# Side chains at the interface of a DUF4286 minibinder

The target is a DUF4286 domain-containing protein from Bacteroidota.

Target sequence: MILYNVTVNVDKDAETEWLNWMRETHIPDVLATGMFLENKLYRILHDSEDGSINYSVQYFAENMDKLNEYMQVHSKKLQQDVQIKFQDRVVSFRTLLQAVE

Starting binder sequence: ERRVRGSGEMDLPDGDEGATFVARYTVTIEDDGTQRIVAVLTAPRRTVRVRGYARPGGPLVIEDANFPPRHAAYYRRMVRVMQLLAFQLAAMQ

Co-folded model of the target and the binder:
């Protein structure tokens, strides 16, 4: 199982709008691609000095093939949706993780 | 002294069509909890290098960087995200 983790820094004045949009629109759109089994959303409990808030948006893919298909076929559109709506008010850092057994 | 190394992807501030940096970073956590970060952000026509630190509970202080001036705040925010992520990962060990 592959964890596609997106660490998101959100301006304070955009936080409520971003959370509502994430829950109501963006996360459902990502899951509707069929490439991920589930999502988890966490607030990172380390405050930023400028009042911005950090979140971990986690998507769990069954394997690398599903993740590669997401990255090749779907991710560009979905990342553009974020850029169009939030621009510089939201910045994202994307990492891939795998559980170590 | 503990050290965390990582990598990831981040968008260019003016990047059209999903252009990205590949970011590689090292965070050193000193005995007093001070976090020092060195990061290199690489894109086809641009490399951004940064060195900085944050004391526990304190702001990120940039010691040296070649941030493009138009987008300095964007790059500072991304470096802060990398530093906080490394701190979280170190705390989980």
């Amino acid at each position: 199982m592959i964890l596609y983790n997106v660490t998101v820094n959100v301006d304070k004045d955009a936080e409520t709008e971003w959370l509502n949009w994430m829950r109501e629109t963006h996360i459902p759109d990502v899951l509707a691609t069929g490439m991920f089994l589930e999502n988890k959303l966490y607030r990172i409990l380390h405050d930023s000095e400028d009042g911005s808030i950090n979140y971990s948006v986690q998507y769990f893919a069954e394997n690398m093939d599903k993740l590669n298909e997401y990255m090749q076929v779907h991710s560009k559109k979905l990342q553009q949706d974020v850029q169009i709506k939030f621009q510089d008010r939201v910045v994202s850092f994307r990492t891939l993780l795998q559980a170590v057994e | 002294e503990r050290r965390v190394r990582g990598s990831g992807e981040m968008d260019l501030p003016d990047g059209d069509e999903g252009a990205t940096f590949v970011a590689r970073y090292t965070v050193t956590i000193e005995d007093d909890g001070t976090q020092r970060i060195v990061a290199v952000l690489t894109a086809p026509r641009r490399t951004v290098r940064v060195r900085g630190y944050a004391r526990p509970g304190g702001p990120l202080v940039i010691e040296d960087a070649n941030f493009p001036p138009r987008h300095a705040a964007y790059y500072r925010r991304m470096v802060r995200v990398m530093q906080l992520l490394a701190f979280q990962l170190a705390a989980m060990q």

All structures and binding effects described here are predicted by computation, and none has been measured.

## 1. Met10→Trp

What does Met10→Trp do in the binder's first strand?

Prediction: The mutant ranks lower than the parent sequence, the best design so far, which is kept. Met10 only grazes target Ser92, Phe93 and Arg94. With tryptophan, the binder has no reliable placement, perhaps because the broad ring does not fit.

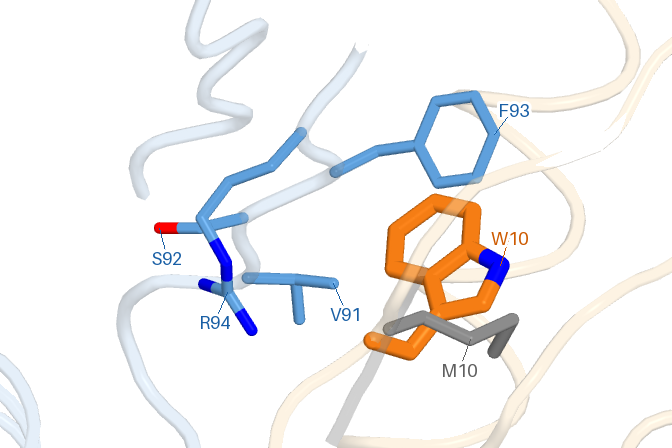
Binder Met10→Trp, with the old side chain gray, the new one orange, and target Val91, Ser92, Phe93 and Arg94 blue. In every panel, a dashed line is a polar contact in that particular model; the text goes by what most predictions agree on, which may be fewer bonds.

## 2. Arg77→Tyr

How does Arg77→Tyr fare in the binder's first helix?

Prediction: Predicted affinity falls. Arg77 hydrogen-bonds to the target backbone at Asn9, Asp88 and Arg89 and to the Asn9 side chain, forms a salt bridge with Asp11, and rests against Val91. Tyrosine lacks arginine's charge and fan of hydrogen-bond donors, which may be why the modelled complex becomes uncertain.

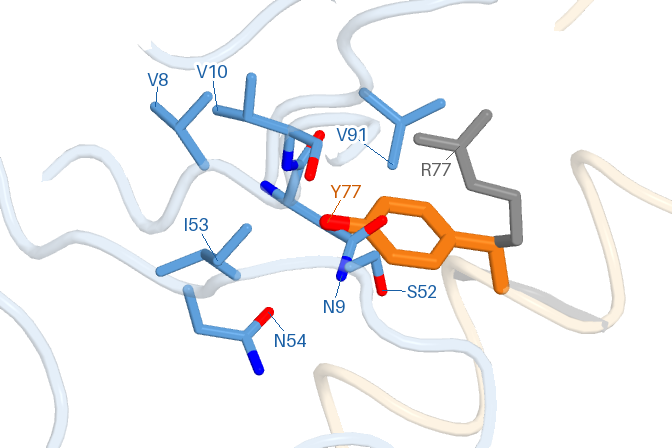
Binder Arg77→Tyr, overlaid on the parent's pose near target Asn9, Asn54 and Val91.

## 3. Gly18→Met and Met78→Thr

What follows from pairing Gly18→Met in the binder's second strand with Met78→Thr in its helix?

Prediction: A large predicted gain results, and both substitutions enter the parent sequence. Gly18 has no lasting contact, whereas Met18 reaches target Gln83. Met78 lies against target Val91 and Phe93, while the smaller Thr78 just brushes Val91 and Ser92. Binder Tyr74 also gains contact with target Asp88. The added packing may help, but this mutant cannot separate the two substitutions' effects.

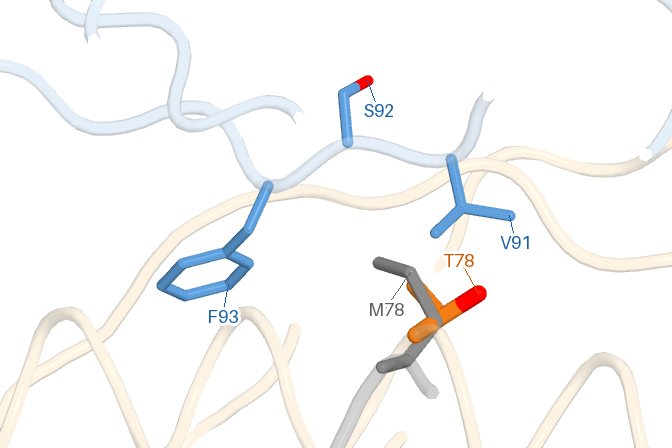
Binder Met78→Thr beside target Val91, Ser92 and Phe93.

## 4. Pro59→Asn

In a binder loop, what is the effect of Pro59→Asn?

Prediction: The mutant ranks higher, so Asn59 is carried forward. Proline simply sits against target Glu49. Asparagine keeps that contact and adds a hydrogen bond, its amide plausibly making a better partner for the acidic residue.

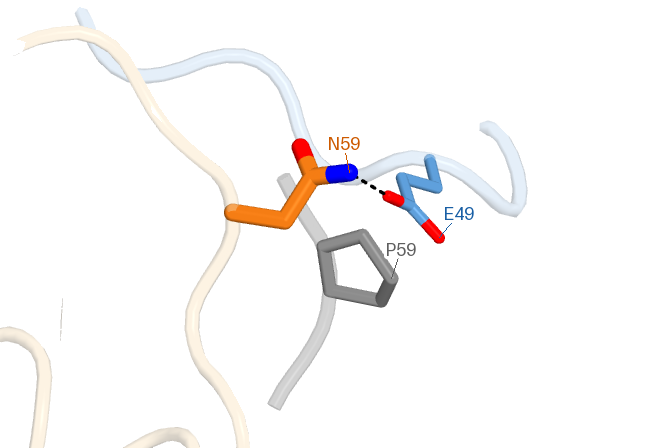
Binder Pro59→Asn beside target Glu49.

## 5. Asn59→Lys

How does Asn59→Lys compare at the same binder position?

Prediction: It is a predicted loss, and Asn59 stays. Lysine still touches target Glu49, but the hydrogen bond disappears and no salt bridge replaces it. A well-placed donor seems to matter more here than an opposite charge.

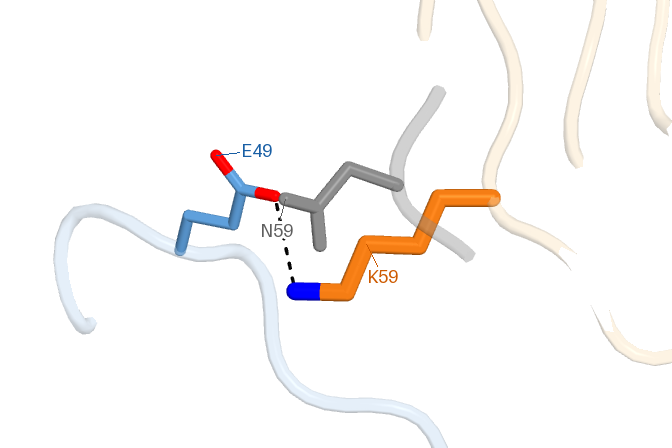
Binder Asn59→Lys next to target Glu49.

## 6. Arg77→Leu

What happens with Arg77→Leu in the binder's helix?

Prediction: Predicted affinity falls sharply, and no dependable binding arrangement emerges. Leucine could in principle cover target Val91, but it cannot supply arginine's hydrogen bonds or its salt bridge to target Asp11.

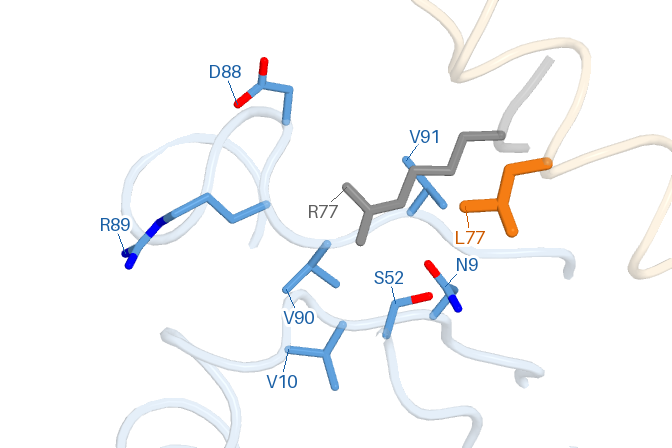
Binder Arg77→Leu, overlaid on the parent's pose near target Asn9, Asp88, Arg89 and Val91.

## 7. Arg77→Glu

Where does the binder's charge reversal Arg77→Glu rank?

Prediction: It ranks far lower, with its position on the target unresolved. Glutamate cannot donate hydrogen bonds to backbone carbonyls as arginine does, and its negative charge would probably repel target Asp11.

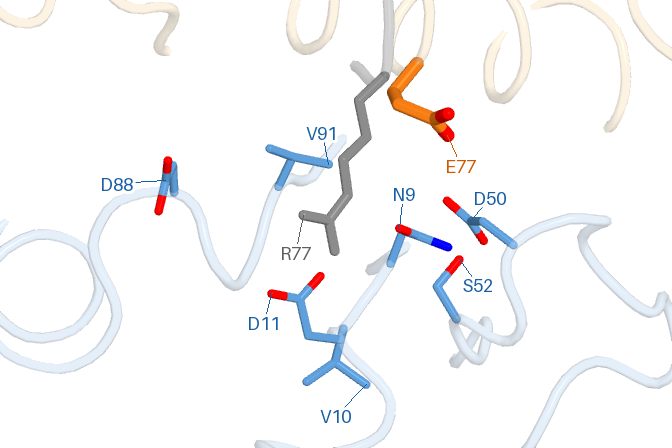
Binder Arg77→Glu, overlaid on the parent's pose near target Asn9, Asp11 and Asp88.

## 8. Glu9→Asp and Asn59→Asp

What comes of combining Glu9→Asp in the binder's first strand with Asn59→Asp in the loop?

Prediction: The pair gives a predicted loss. Asp9 preserves Glu9's backbone hydrogen bond and salt bridge with target Arg94 and adds packing there. Asp59 hydrogen-bonds to target His46 and the Glu49 backbone but, unlike asparagine, puts a negative charge close to Glu49. That repulsion is a plausible cause, although neither substitution is tested alone.

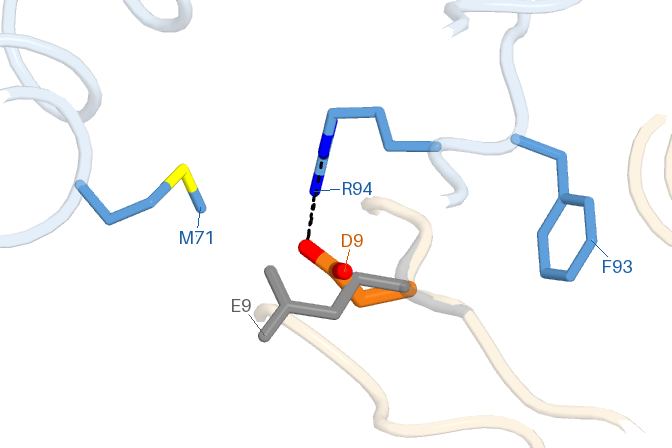
Binder Glu9→Asp with target Met71, Phe93 and Arg94.

## 9. Leu84→Met

Farther along the binder's helix, what does Leu84→Met do?

Prediction: Predicted affinity is essentially unchanged, and the parent sequence keeps leucine. Leu84 nestles against target His46 and Asn54. Methionine holds both and also touches target Ile44, suggesting that a nonpolar side chain of similar size serves about equally well.

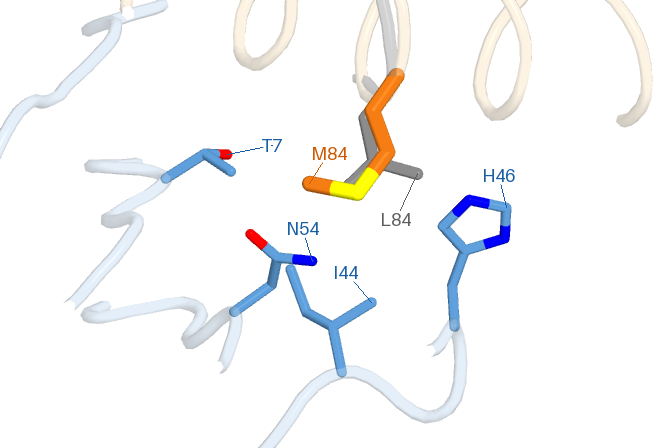
Binder Leu84→Met among target Thr7, Ile44, His46 and Asn54.

## 10. Arg77→Met

How does the binder's helix respond to Arg77→Met?

Prediction: The predicted loss is large, and the binder cannot be placed with confidence. Methionine is long and flexible like arginine, but lacks the charged tip that engages target Asn9, Asp11 and the nearby backbone. Reach alone appears insufficient.

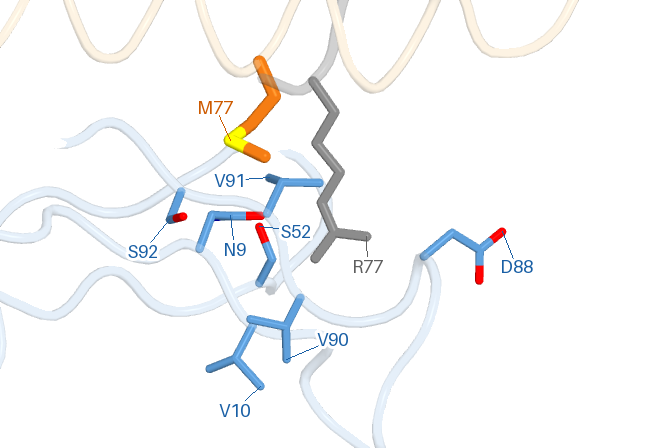
Binder Arg77→Met, overlaid on the parent's pose near target Asn9, Asp88 and Val91.

## 11. Gly8→Leu

What is the effect of Gly8→Leu in the binder's first strand?

Prediction: This mutant ranks far lower. Gly8 lightly touches target Phe93, Arg94 and Thr95. Leu8 meets Phe93, but the binder shifts: its Ala23 and Tyr25 leave that ring, and its Asn59 loses the hydrogen bond to target Glu49. New contacts, from binder Glu9 to target Arg94 and binder Asp11 to target Ser75 and Gln79, do not compensate. Glycine probably allows a close approach that leucine obstructs.

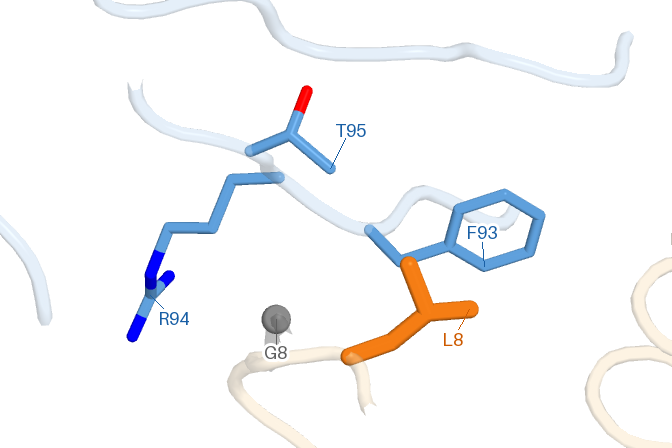
Binder Gly8→Leu beside target Phe93, Arg94 and Thr95.

## 12. Val81→Trp

How does Val81→Trp fare in the binder's helix?

Prediction: Predicted affinity falls steeply. Valine fits against target Thr7, Asn9 and Ser92, whereas tryptophan leans on Phe93 in a displaced complex. Binder Tyr25 loses target Phe93, and binder Tyr74 loses target Asp88 and Val91. Despite new contacts, including a salt bridge from binder Arg76 to target Asp11, the ring seems too bulky for this spot.

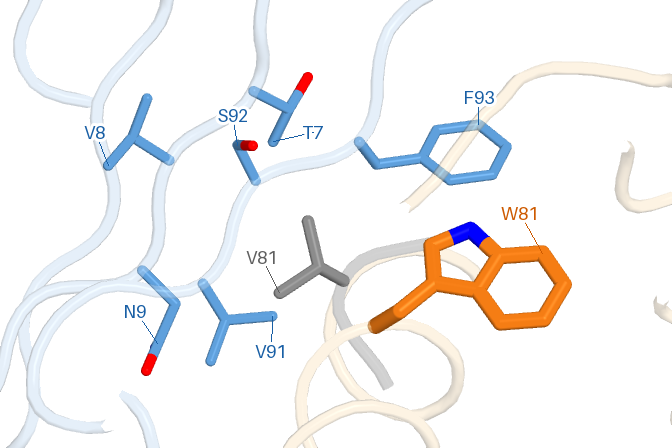
Binder Val81→Trp with target Thr7, Asn9, Ser92 and Phe93.

## 13. Leu84→Ala

What does Leu84→Ala do in the same binder helix?

Prediction: It brings a large predicted loss. Alanine touches target Ile44 and Asn54 but gives up leucine's contact with His46, and binder Arg77 loses its bond to the target Asp88 backbone. Binder Val81, Leu85 and Phe87 pick up target Val8, Thr7 and His46, respectively, yet a methyl group probably leaves the site underfilled.

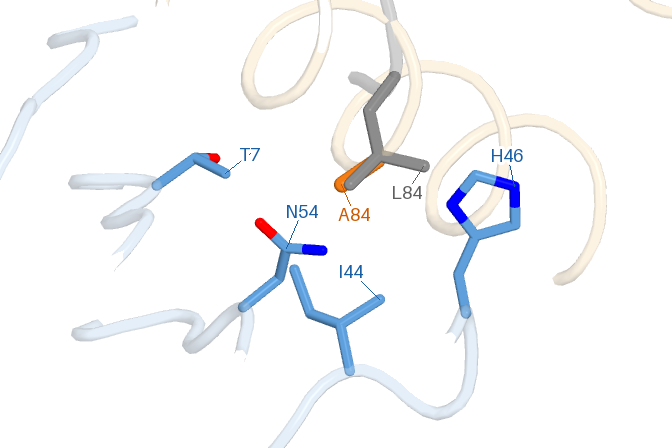
Binder Leu84→Ala among target Thr7, Ile44, His46 and Asn54.

## 14. Ser7→Asn and Leu84→Val

Where does the binder rank with Ser7→Asn in its first strand and Leu84→Val in its helix?

Prediction: It ranks far lower. Ser7 skims target Phe93 and Thr95, while Asn7 makes a backbone hydrogen bond to Thr95. Val84 contacts target Ile44 and Asn54 but, like alanine, misses His46, and binder Gln88 also meets Ile44. Valine's shorter reach may be responsible, though an effect of Asn7 cannot be excluded.

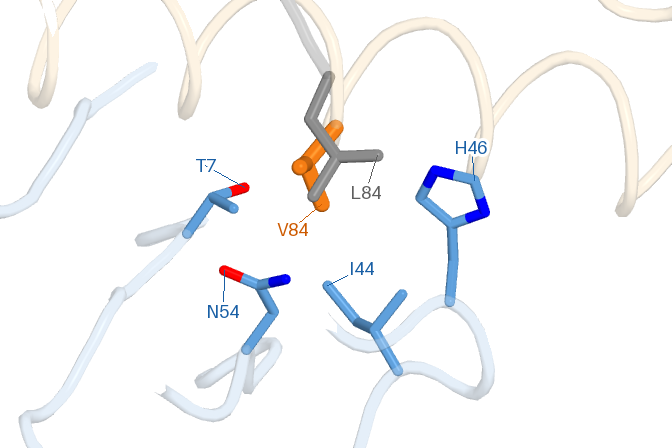
Binder Leu84→Val near target Thr7, Ile44, His46 and Asn54.

## 15. Met10→Lys

What follows from Met10→Lys in the binder's first strand?

Prediction: Predicted affinity falls a long way. In the current parent sequence, Met10 rests on target Phe93, while the lysine mutant yields no trustworthy complex. A charged tip is probably costly to bury in this nonpolar setting.

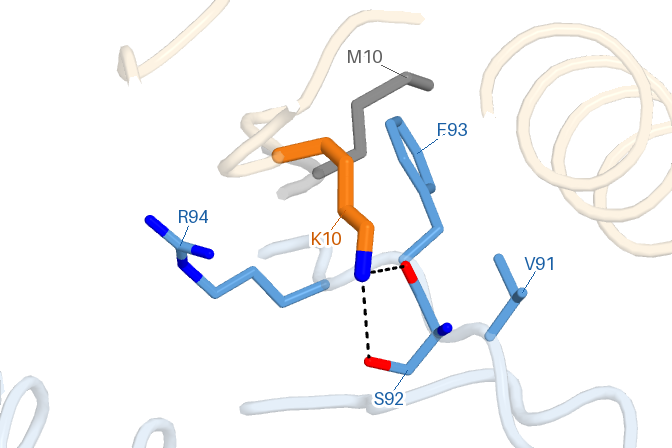
Binder Met10→Lys beside target Val91, Ser92, Phe93 and Arg94.

## 16. Met18→Gln

In the binder's second strand, how does Met18→Gln compare?

Prediction: The result is a large predicted loss. Glutamine retains methionine's packing against target Gln83 and even adds a hydrogen bond, so the contacts do not explain the drop. The comparison does indicate that the side chain at binder position 18 matters in itself.

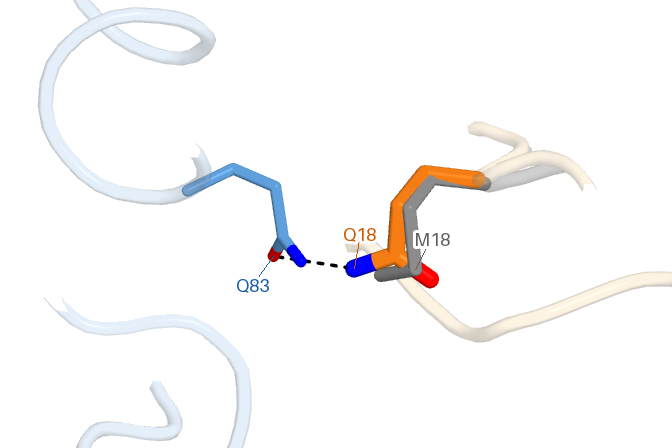
Binder Met18→Gln next to target Gln83.

## 17. Leu84→Glu

What happens when the binder's helix carries Leu84→Glu?

Prediction: The mutant ranks lower. Glutamate lies against target Ile44 and His46 and hydrogen-bonds to the histidine, but loses leucine's contact with Asn54. Binder Met18 also parts from target Gln83. Reaching His46 may make this loss milder than alanine's, while the charge probably suits the site less than a nonpolar group.

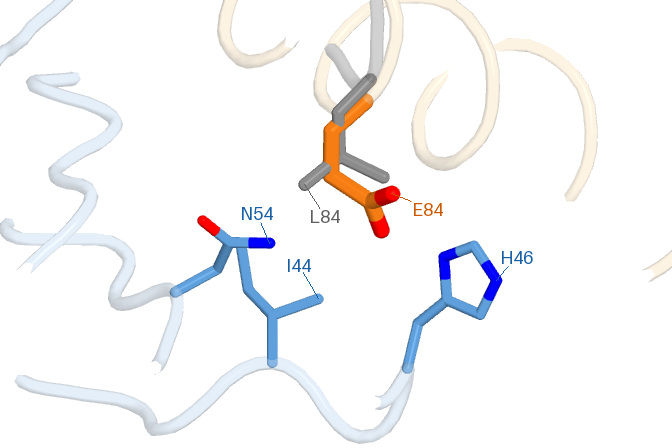
Binder Leu84→Glu with target Ile44, His46 and Asn54.

## 18. Leu85→Arg

What does Leu85→Arg do at the next position of the binder's helix?

Prediction: Predicted affinity rises, and Arg85 joins the parent sequence. Leucine contacts target Phe93 and Thr95. Arginine stays on Phe93, extends to target Asn5 and hydrogen-bonds to Thr95. Its long stem seems to preserve nonpolar packing while its polar end finds a partner.

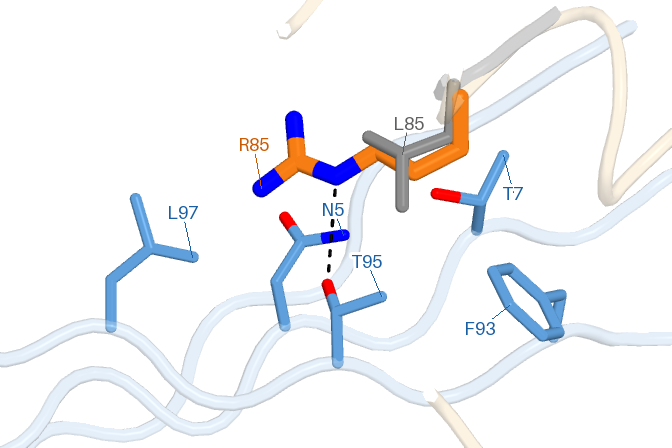
Binder Leu85→Arg among target Asn5, Phe93 and Thr95.

## 19. Met10→Arg and Leu60→Met

How do Met10→Arg in the binder's first strand and Leu60→Met in a loop fare together?

Prediction: They give a large predicted loss, and neither is kept. In the parent sequence, Met10 sits on target Phe93 and Leu60 scarcely reaches target His46, whereas the mutant's placement is uncertain. The lysine result suggests that charge at position 10 is unfavorable, but the two substitutions cannot be disentangled.

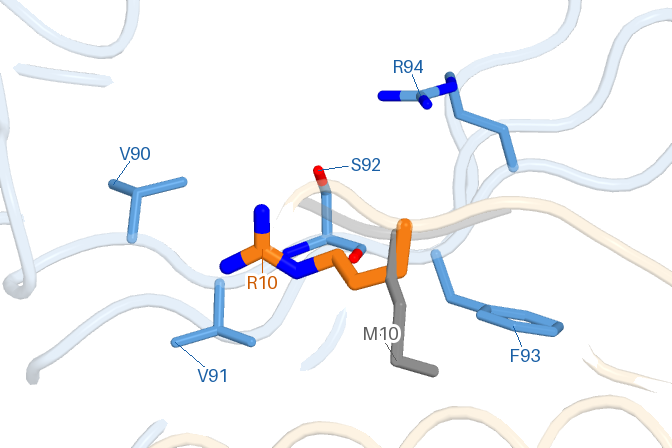
Binder Met10→Arg near target Val91, Ser92, Phe93 and Arg94.

## What the predictions favor

Mutant 18 is the best design overall. It carries Gly18→Met, Pro59→Asn, Met78→Thr and Leu85→Arg, ranks far higher than the start, and has a confidently modelled interface.

Final binder sequence: ERRVRGSGEMDLPDGDEMATFVARYTVTIEDDGTQRIVAVLTAPRRTVRVRGYARPGGNLVIEDANFPPRHAAYYRRTVRVMQLRAFQLAAMQ

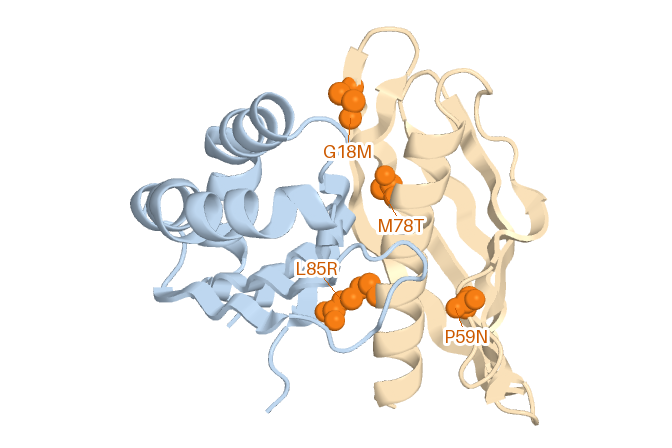
The whole final complex, with the target pale blue, the binder pale orange and side chains that differ from the start as orange spheres.

The predictions favor arginine at binder position 77, where it engages target Asn9, Asp11 and the backbone of Asp88 and Arg89. Aromatic, aliphatic and acidic replacements all rank lower. Along the same helix, they favor compact valine over tryptophan at 81, leucine or methionine at 84 to span target His46 and Asn54, and arginine at 85 to combine packing on target Phe93 with a hydrogen bond to Thr95.

Target Phe93 is also covered by binder Met10, Ala23 and Met82, while binder Glu9 and Asp11 pair with the charge of target Arg94. Elsewhere on the binder, the predictions prefer glycine at 8, methionine at 18 against target Gln83, and a neutral asparagine at 59 bonding to target Glu49. They argue against bulk at 8, 10 or 81, positive charge at 10, a short or acidic side chain at 84, and lysine or, less certainly, aspartate at 59.